Researcher: The target is a DUF86 domain-containing protein, with this sequence: MSPSNVEITKHIFDEIEFILKQTSGIDFLTFSKDGVLQRAVIRSFEIIGEASKKLSVEFKSKYQAIPWKEMAGFRDVLIHDYFGVDIEIVWDIAENQIPKIEPQIKQLIDAEEGRSGQQERINY

The starting minibinder is: DEPIEGETPEERRRREIRQNIRYLELSLSAYGKFRATSPNPEIYEKHIAKREAALRRLKEALQ

Backbone model:
Amino acid sequence: MSPSNVEITKHIFDEIEFILKQTSGIDFLTFSKDGVLQRAVIRSFEIIGEASKKLSVEFKSKYQAIPWKEMAGFRDVLIHDYFGVDIEIVWDIAENQIPKIEPQIKQLIDAEEGRSGQQERINY
Amino acid sequence: DEPIEGETPEERRRREIRQNIRYLELSLSAYGKFRATSPNPEIYEKHIAKREAALRRLKEALQ
């Protein structure tokens, strides 16, 4: 059975949390010298973008404040590598976009799970 | 990029150019959006400029 939109979004959230954790407390100079960290963060962005493509159009239109197209497009940039990976762009997105996107994803998950809980009957 | 049966070398060249145009357009769209909300918009300028130049060259190659 294919995962639901909410399950896919939770996977996106996990990758966002990883990026935030791994870039916390360091600067660009440190990031630029750490090839293992760069590869890990780039991989998380690739996963986020691919997962965004799997979400239904209807679901994405419901949460238009989240930049779904840009996340998918960035994955395509990272994979197709016409000019190679732009590490300063990767860093800027990790430091300045991901913290803005994270609470929007969290709110989406809470709203969808609250809606599902309202549909379930819970006997106490 | 899977080869297409019966495709001539020129048809393959043009298909690859169109594919690269699509990739450049996607990156320009993504970078434009992220630049618009970045506190450091200047870091995007050279990356956008080189992609725009490549896009012009590829579009001219299709004419």
């Amino acid at each position: 059975m294919s995962p639901s939109n909410v399950e896919i979004t939770k996977h996106i959230f996990d990758e966002i949390e990883f990026i935030l954790k791994q870039t916390s407390g360091i600067d660009f100079l440190t990031f630029s010298k750490d090839g293992v960290l760069q590869r890990a963060v780039i991989r998380s962005f690739e996963i986020i973008g691919e997962a965004s493509k799997k979400l239904s159009v209807e679901f994405k239109s419901k949460y238009q404040a989240i930049p779904w197209k840009e996340m998918a497009g960035f994955r395509d940039v990272l994979i197709h590598d016409y000019f190679g990976v732009d590490i300063e762009i990767v860093w800027d997105i990790a430091e300045n976009q991901i913290p803005k996107i994270e609470p929007q994803i969290k709110q989406l998950i809470d709203a969808e799970e609250g809606r599902s809980g309202q549909q379930e009957r819970i006997n106490y | 990029d899977e080869p297409i049966e019966g495709e001539t070398p020129e048809e393959r060249r043009r298909r690859e150019i169109r594919q690269n145009i699509r990739y450049l357009e996607l990156s320009l769209s993504a970078y434009g959006k992220f630049r618009a909300t970045s506190p450091n918009p200047e870091i995007y300028e050279k990356h956008i400029a080189k992609r725009e130049a490549a896009l012009r060259r590829l579009k001219e190659a299709l004419q």

Modeller: Every structure and binding outcome here is predicted, and none is measured.

Researcher: Would a candidate with binder edits Y31R, A54W and L58A outcompete the starting design?

Modeller: No, it is predicted to lose by a wide margin. Binder Tyr31 originally rests against target Phe74, Val77 and Ile89 and hydrogen-bonds to Asp86, while binder Ala54 and Leu58 meet target Tyr82. The candidate has no reliable pose. Putting a charge into that hydrophobic patch may be costly, but the edits cannot be separated.

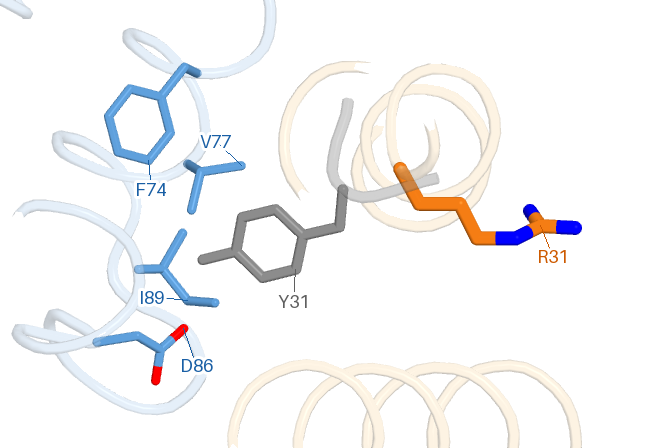
Y31R laid onto the earlier pose, with the old side chain gray, the new one orange, and target Phe74, Val77, Asp86 and Ile89 blue. The close-ups each come from a single predicted structure, whose polar contacts are dashed; a bond that most other predictions lack is treated as absent in the text.

Researcher: How does S27D fare against the starting design?

Modeller: It fares far worse in the prediction. Binder Ser27 only grazes target Val77. Aspartate gains a hydrogen bond to target His80, but binder Ala54 loses target Phe83. A carboxylate may be unwelcome so near the target's acidic residues.

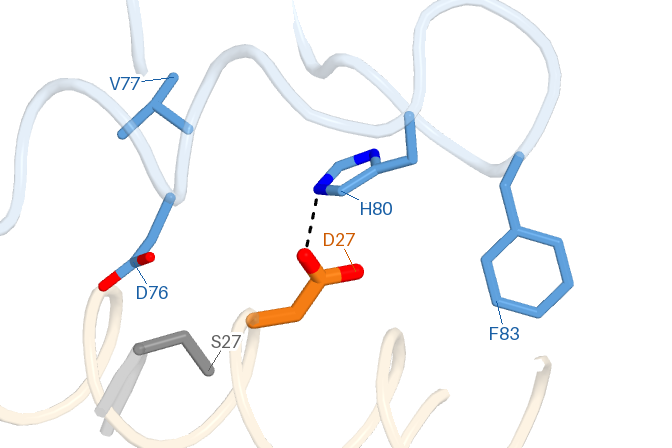
S27D beside target Asp76, Val77, His80 and Phe83.

Researcher: What do K33H and Y44H together do to affinity?

Modeller: They sharply reduce predicted affinity. Binder His33 keeps lysine's contact with target Glu70 and adds Pro67. On the binder's second helix, His44 still touches target Ile89 and hydrogen-bonds to Asp92, as tyrosine does. These contacts don't explain the loss.

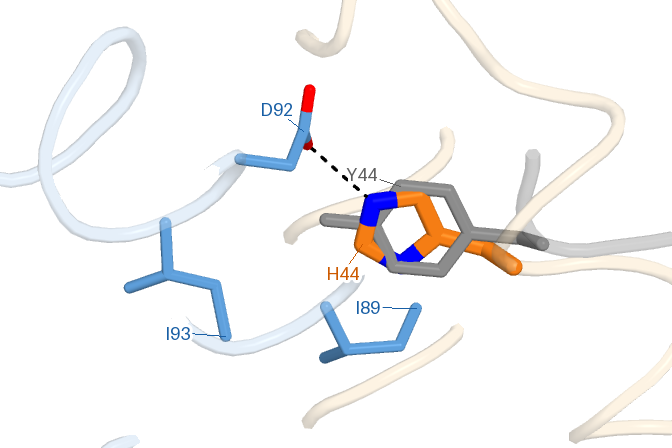
Y44H beside target Ile89, Asp92 and Ile93.

Researcher: After K33A and Y44S, how well does it bind?

Modeller: Much less well than before, the prediction suggests. The shortened side chains scarcely reach target Glu70 and Ile89, respectively, and the tyrosine's hydrogen bond to target Asp92 disappears. Binder Phe34 also loses target Glu70. Both edits plausibly leave the interface underfilled.

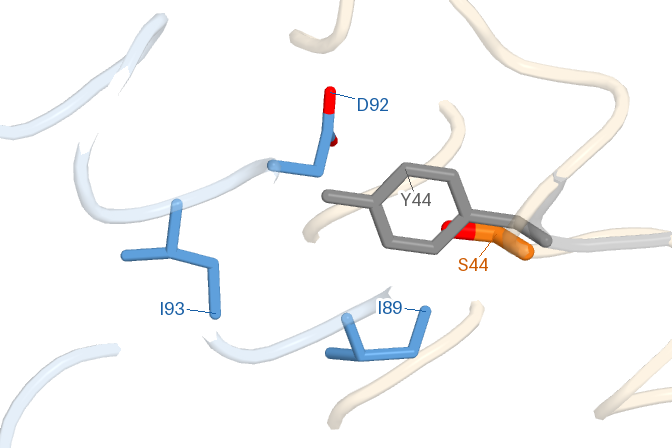
Y44S beside target Ile89, Asp92 and Ile93.

Researcher: Is a candidate with Y23L, A30R and H47K affinity-enhancing, affinity-reducing or neutral?

Modeller: Strongly affinity-reducing, as modelled. Beforehand, binder Tyr23 leans on target His80, binder Ala30 makes only glancing contact, and binder His47 hydrogen-bonds to target Asp86 and Glu88. No dependable arrangement emerges afterwards, so the cause is unresolved.

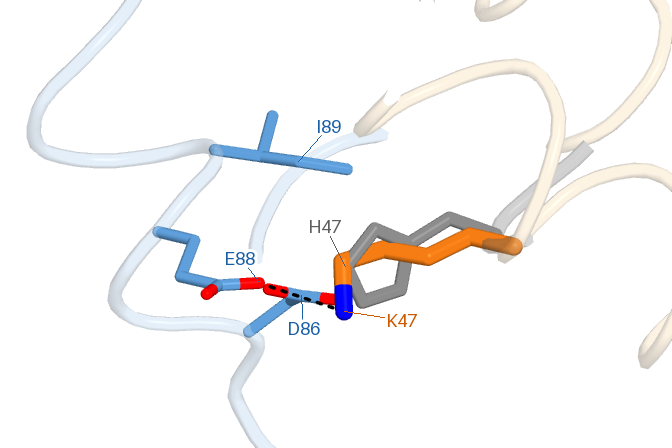
H47K beside target Asp86, Glu88 and Ile89.

Researcher: Verdict on A30Y with Y31W?

Modeller: Predicted neutral, so neither is kept. Binder Tyr30 settles against target Gly73 and Val77. Binder Trp31 keeps tyrosine's hydrophobic partners but lacks its hydrogen bond to target Asp86. The gains and losses may cancel.

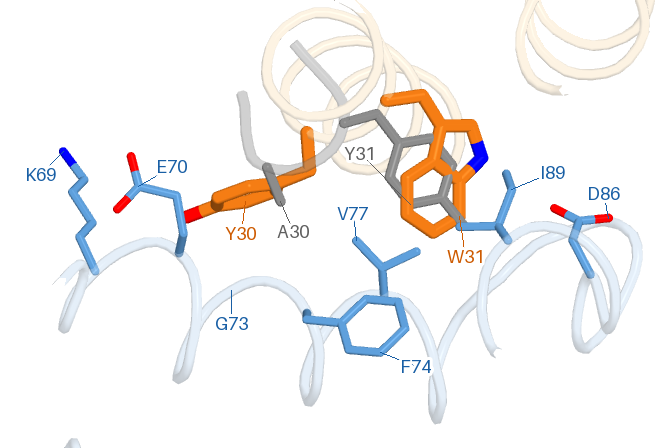
A30Y and Y31W beside target Gly73, Phe74, Val77, Asp86 and Ile89.

Researcher: Would A30R with A54W outcompete the starting design?

Modeller: No, it is expected to lose. Binder Arg30 reaches target Gly73 and Val77 and forms a salt bridge with Asp76. Binder Trp54 meets target Tyr82 and Phe83, as alanine does. The contacts give no clear reason for the decline.

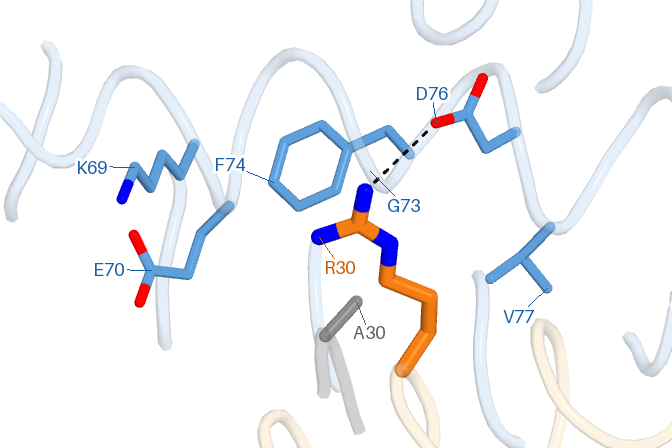
A30R beside target Gly73, Asp76 and Val77.

Researcher: How does a candidate with N20E and S38Y fare?

Modeller: Far worse, by prediction. Originally, binder Asn20 touches target Tyr82, and Ser38, in the binder's loop, hydrogen-bonds to target Asp92. The candidate cannot be placed with confidence. A ring might crowd the loop, though the new glutamate could also matter.

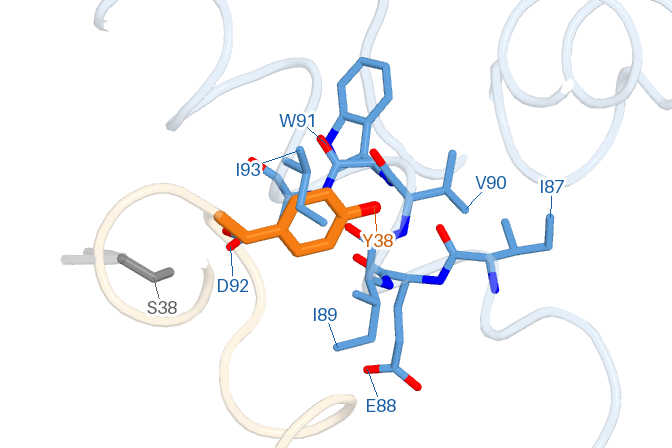
S38Y laid onto the earlier pose, beside target Ile89, Trp91, Asp92 and Ile93.

Researcher: What do S38A, R51K and A54Y do to affinity?

Modeller: They greatly reduce computed affinity. Binder Ala38 has no hydroxyl for target Asp92. Binder Lys51 trades arginine's contacts with target Phe83 and Asp86 for a salt bridge to Asp81. Binder Tyr54 keeps alanine's partners, but binder Asn20 and Leu58 lose target Tyr82. Any of these changes could contribute.

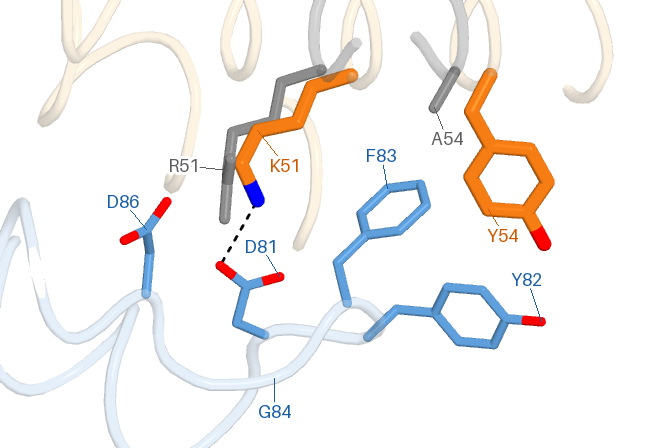
R51K and A54Y beside target Asp81, Tyr82, Phe83 and Asp86.

Researcher: After T37R and E52Q, how well does it bind?

Modeller: Better, according to the prediction, making this the best design so far. At the end of the binder's first helix, Arg37 touches target Pro67, replacing threonine's hydrogen bonds to target Gln97 and Lys100. Binder position 52 has no steady contact either way. Both edits make the binder more positive, which may suit this acidic site, but neither is isolated.

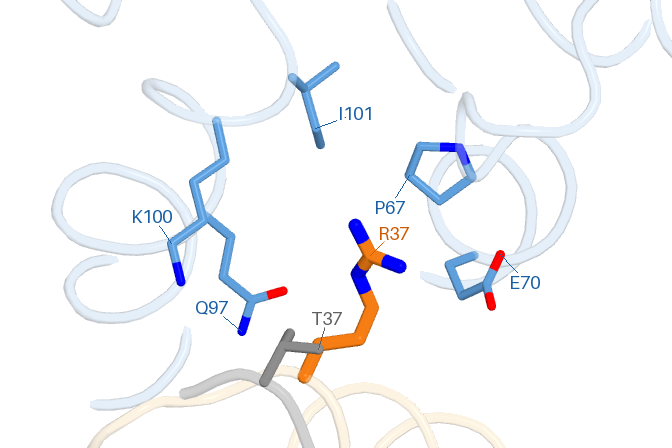
T37R beside target Pro67, Glu70, Gln97 and Lys100.

Researcher: How would you classify S38N, added to that design?

Modeller: As strongly affinity-reducing in the prediction. Asparagine preserves serine's hydrogen bond to target Asp92, but binder Phe34 loses its backbone bond to target Gln97, and binder Pro39 leaves target Asn96. The larger side chain may displace the loop.

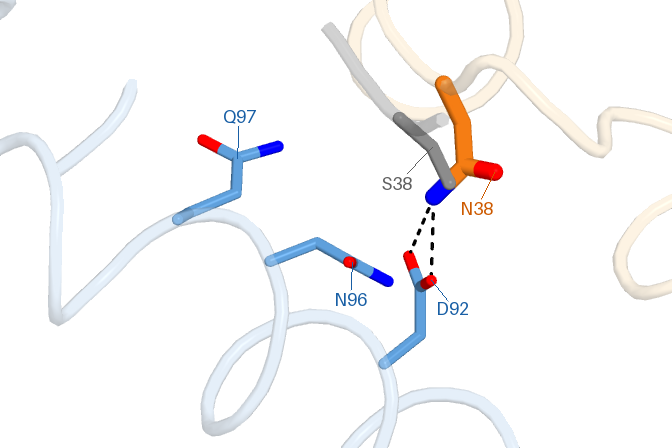
S38N beside target Asp92, Asn96 and Gln97.

Researcher: Verdict on Y44R?

Modeller: Predicted to be highly detrimental. Binder Tyr44 supplies both packing against target Ile89 and a hydrogen bond to Asp92, whereas arginine yields no trustworthy pose. The tyrosine's shape seems to matter more here than a complementary charge.

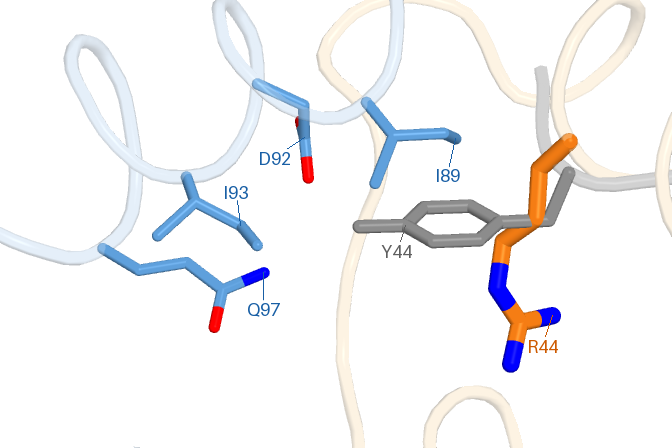
Y44R laid onto the earlier pose, beside target Ile89, Asp92, Ile93 and Gln97.

Researcher: Would K33F outcompete the best design so far?

Modeller: Yes, it is predicted to, and the edit is carried forward. Binder Phe33 retains target Glu70 and adds Pro67, while several hydrogen bonds elsewhere come and go. Aromatic rings sit well against proline, which may explain the gain. Histidine also reaches that proline, but Y44H may mask any benefit in that candidate.

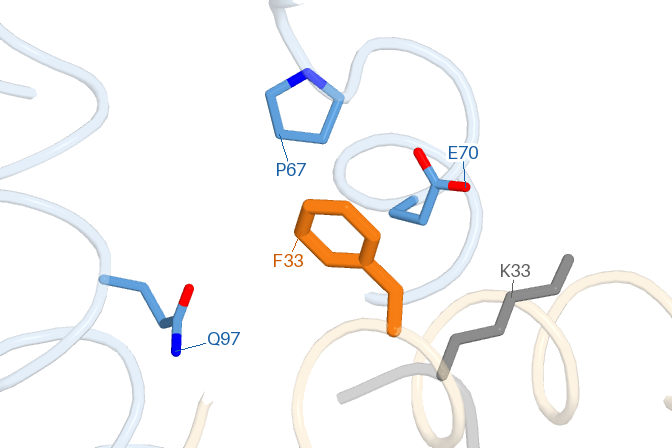
K33F beside target Pro67, Glu70 and Gln97.

Researcher: How does adding Y23N, A30V and F34Y fare?

Modeller: It fares better as modelled, and all three are kept. Binder Asn23 gives up target Asp76 but hydrogen-bonds to the backbone of target His80. Binder Val30 exchanges target Glu70 for the hydrophobic Phe74 and Val77. Binder Tyr34 keeps phenylalanine's packing and adds a hydrogen bond to the backbone of target Glu70. Each could help, but none can be credited alone.

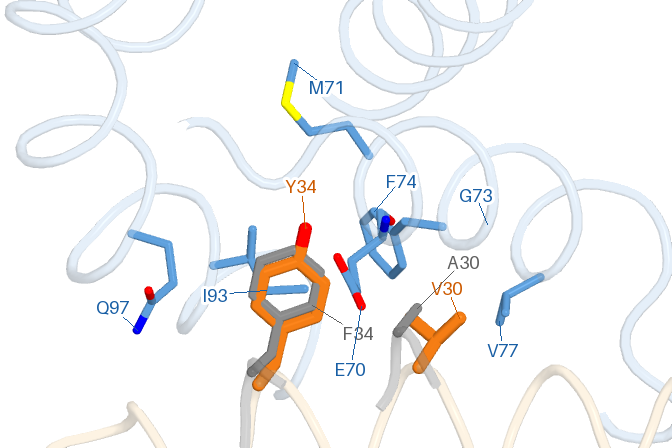
F34Y and A30V beside target Glu70, Phe74, Val77, Ile93 and Gln97.

Researcher: What do L24I, L26Y and S38N do to that design's affinity?

Modeller: They reduce predicted affinity substantially. Binder Ile24 keeps target Tyr82 but loses Phe83. Binder Tyr26 adds a hydrogen bond to target Asp76, and binder Asn38 still bonds to target Asp92. S38N is a suspect, given its result alone, although the others may contribute.

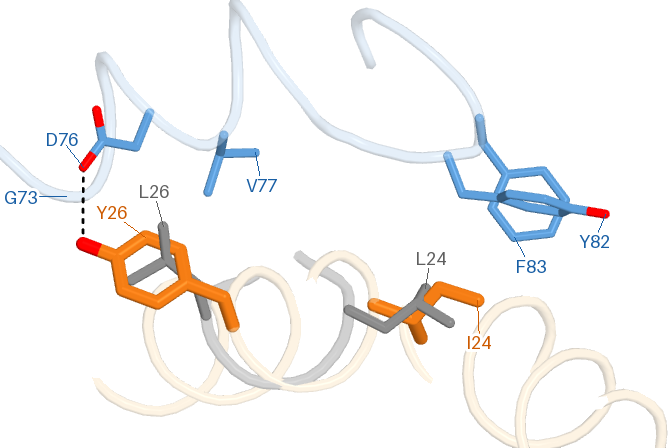
L26Y and L24I beside target Gly73, Asp76, Tyr82 and Phe83.

Researcher: After Y34R, how well does the best design so far bind?

Modeller: It is expected to bind less well. Arginine retains target Ile93 and hydrogen-bonds to Gln97, but loses both of tyrosine's contacts with target Glu70. Binder Arg37 also loses its backbone bond to target Gln97. A rigid ring probably spans this site better.

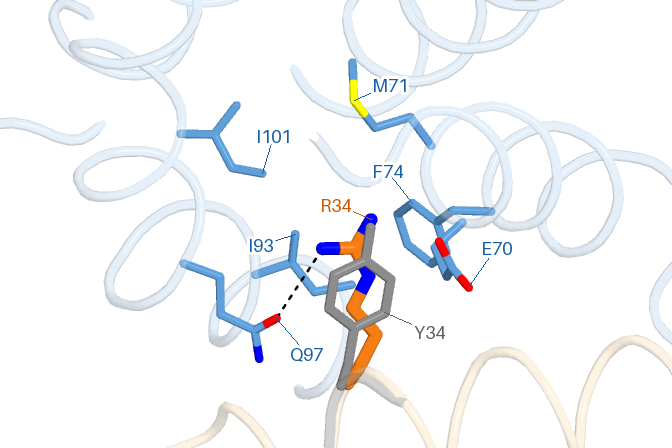
Y34R beside target Glu70, Ile93 and Gln97.

Researcher: Which design is best overall?

Modeller: The one carrying Y23N, A30V, K33F, F34Y, T37R and E52Q. It is predicted to be far better than the start, with a confidently modelled interface: DEPIEGETPEERRRREIRQNIRNLELSLSVYGFYRARSPNPEIYEKHIAKRQAALRRLKEALQ

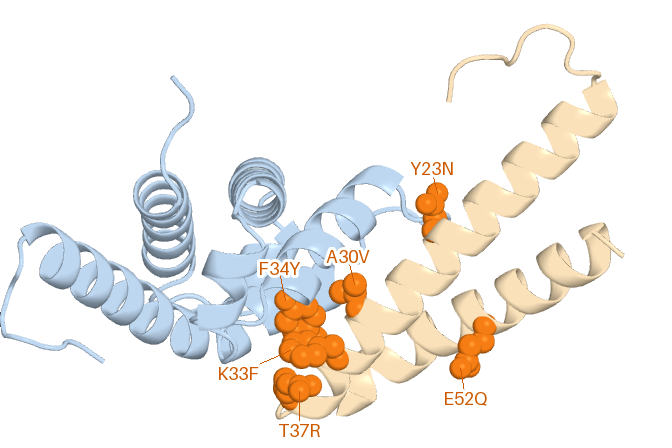
The final complex, with the target pale blue, the binder pale orange and the side chains that differ from the start as orange spheres.

Researcher: What does this target want from a binder?

Modeller: On the binder's first helix, the predictions favor aromatic rings: Phe33 against target Pro67, Tyr34 between target Glu70 and Ile93, and Tyr31 over target Val77 and Ile89. The binder's compact, hydrophobic Val30 and polar Asn23 are supported only in combination with its Tyr34.

In the binder's loop and second helix, they favor a small Ser38 and an aromatic Tyr44, both hydrogen-bonding to target Asp92. Binder Lys46, His47 and Arg51 engage the acidic stretch of target Asp81, Asp86 and Glu88, while binder Leu24 covers target Tyr82 and Phe83.

They disfavor aspartate at binder position 27, larger side chains at 38, and arginine in place of the rings at 34 and 44. Extra positive charge may help around the edge, but an added hydrogen bond or salt bridge does not guarantee better predicted binding.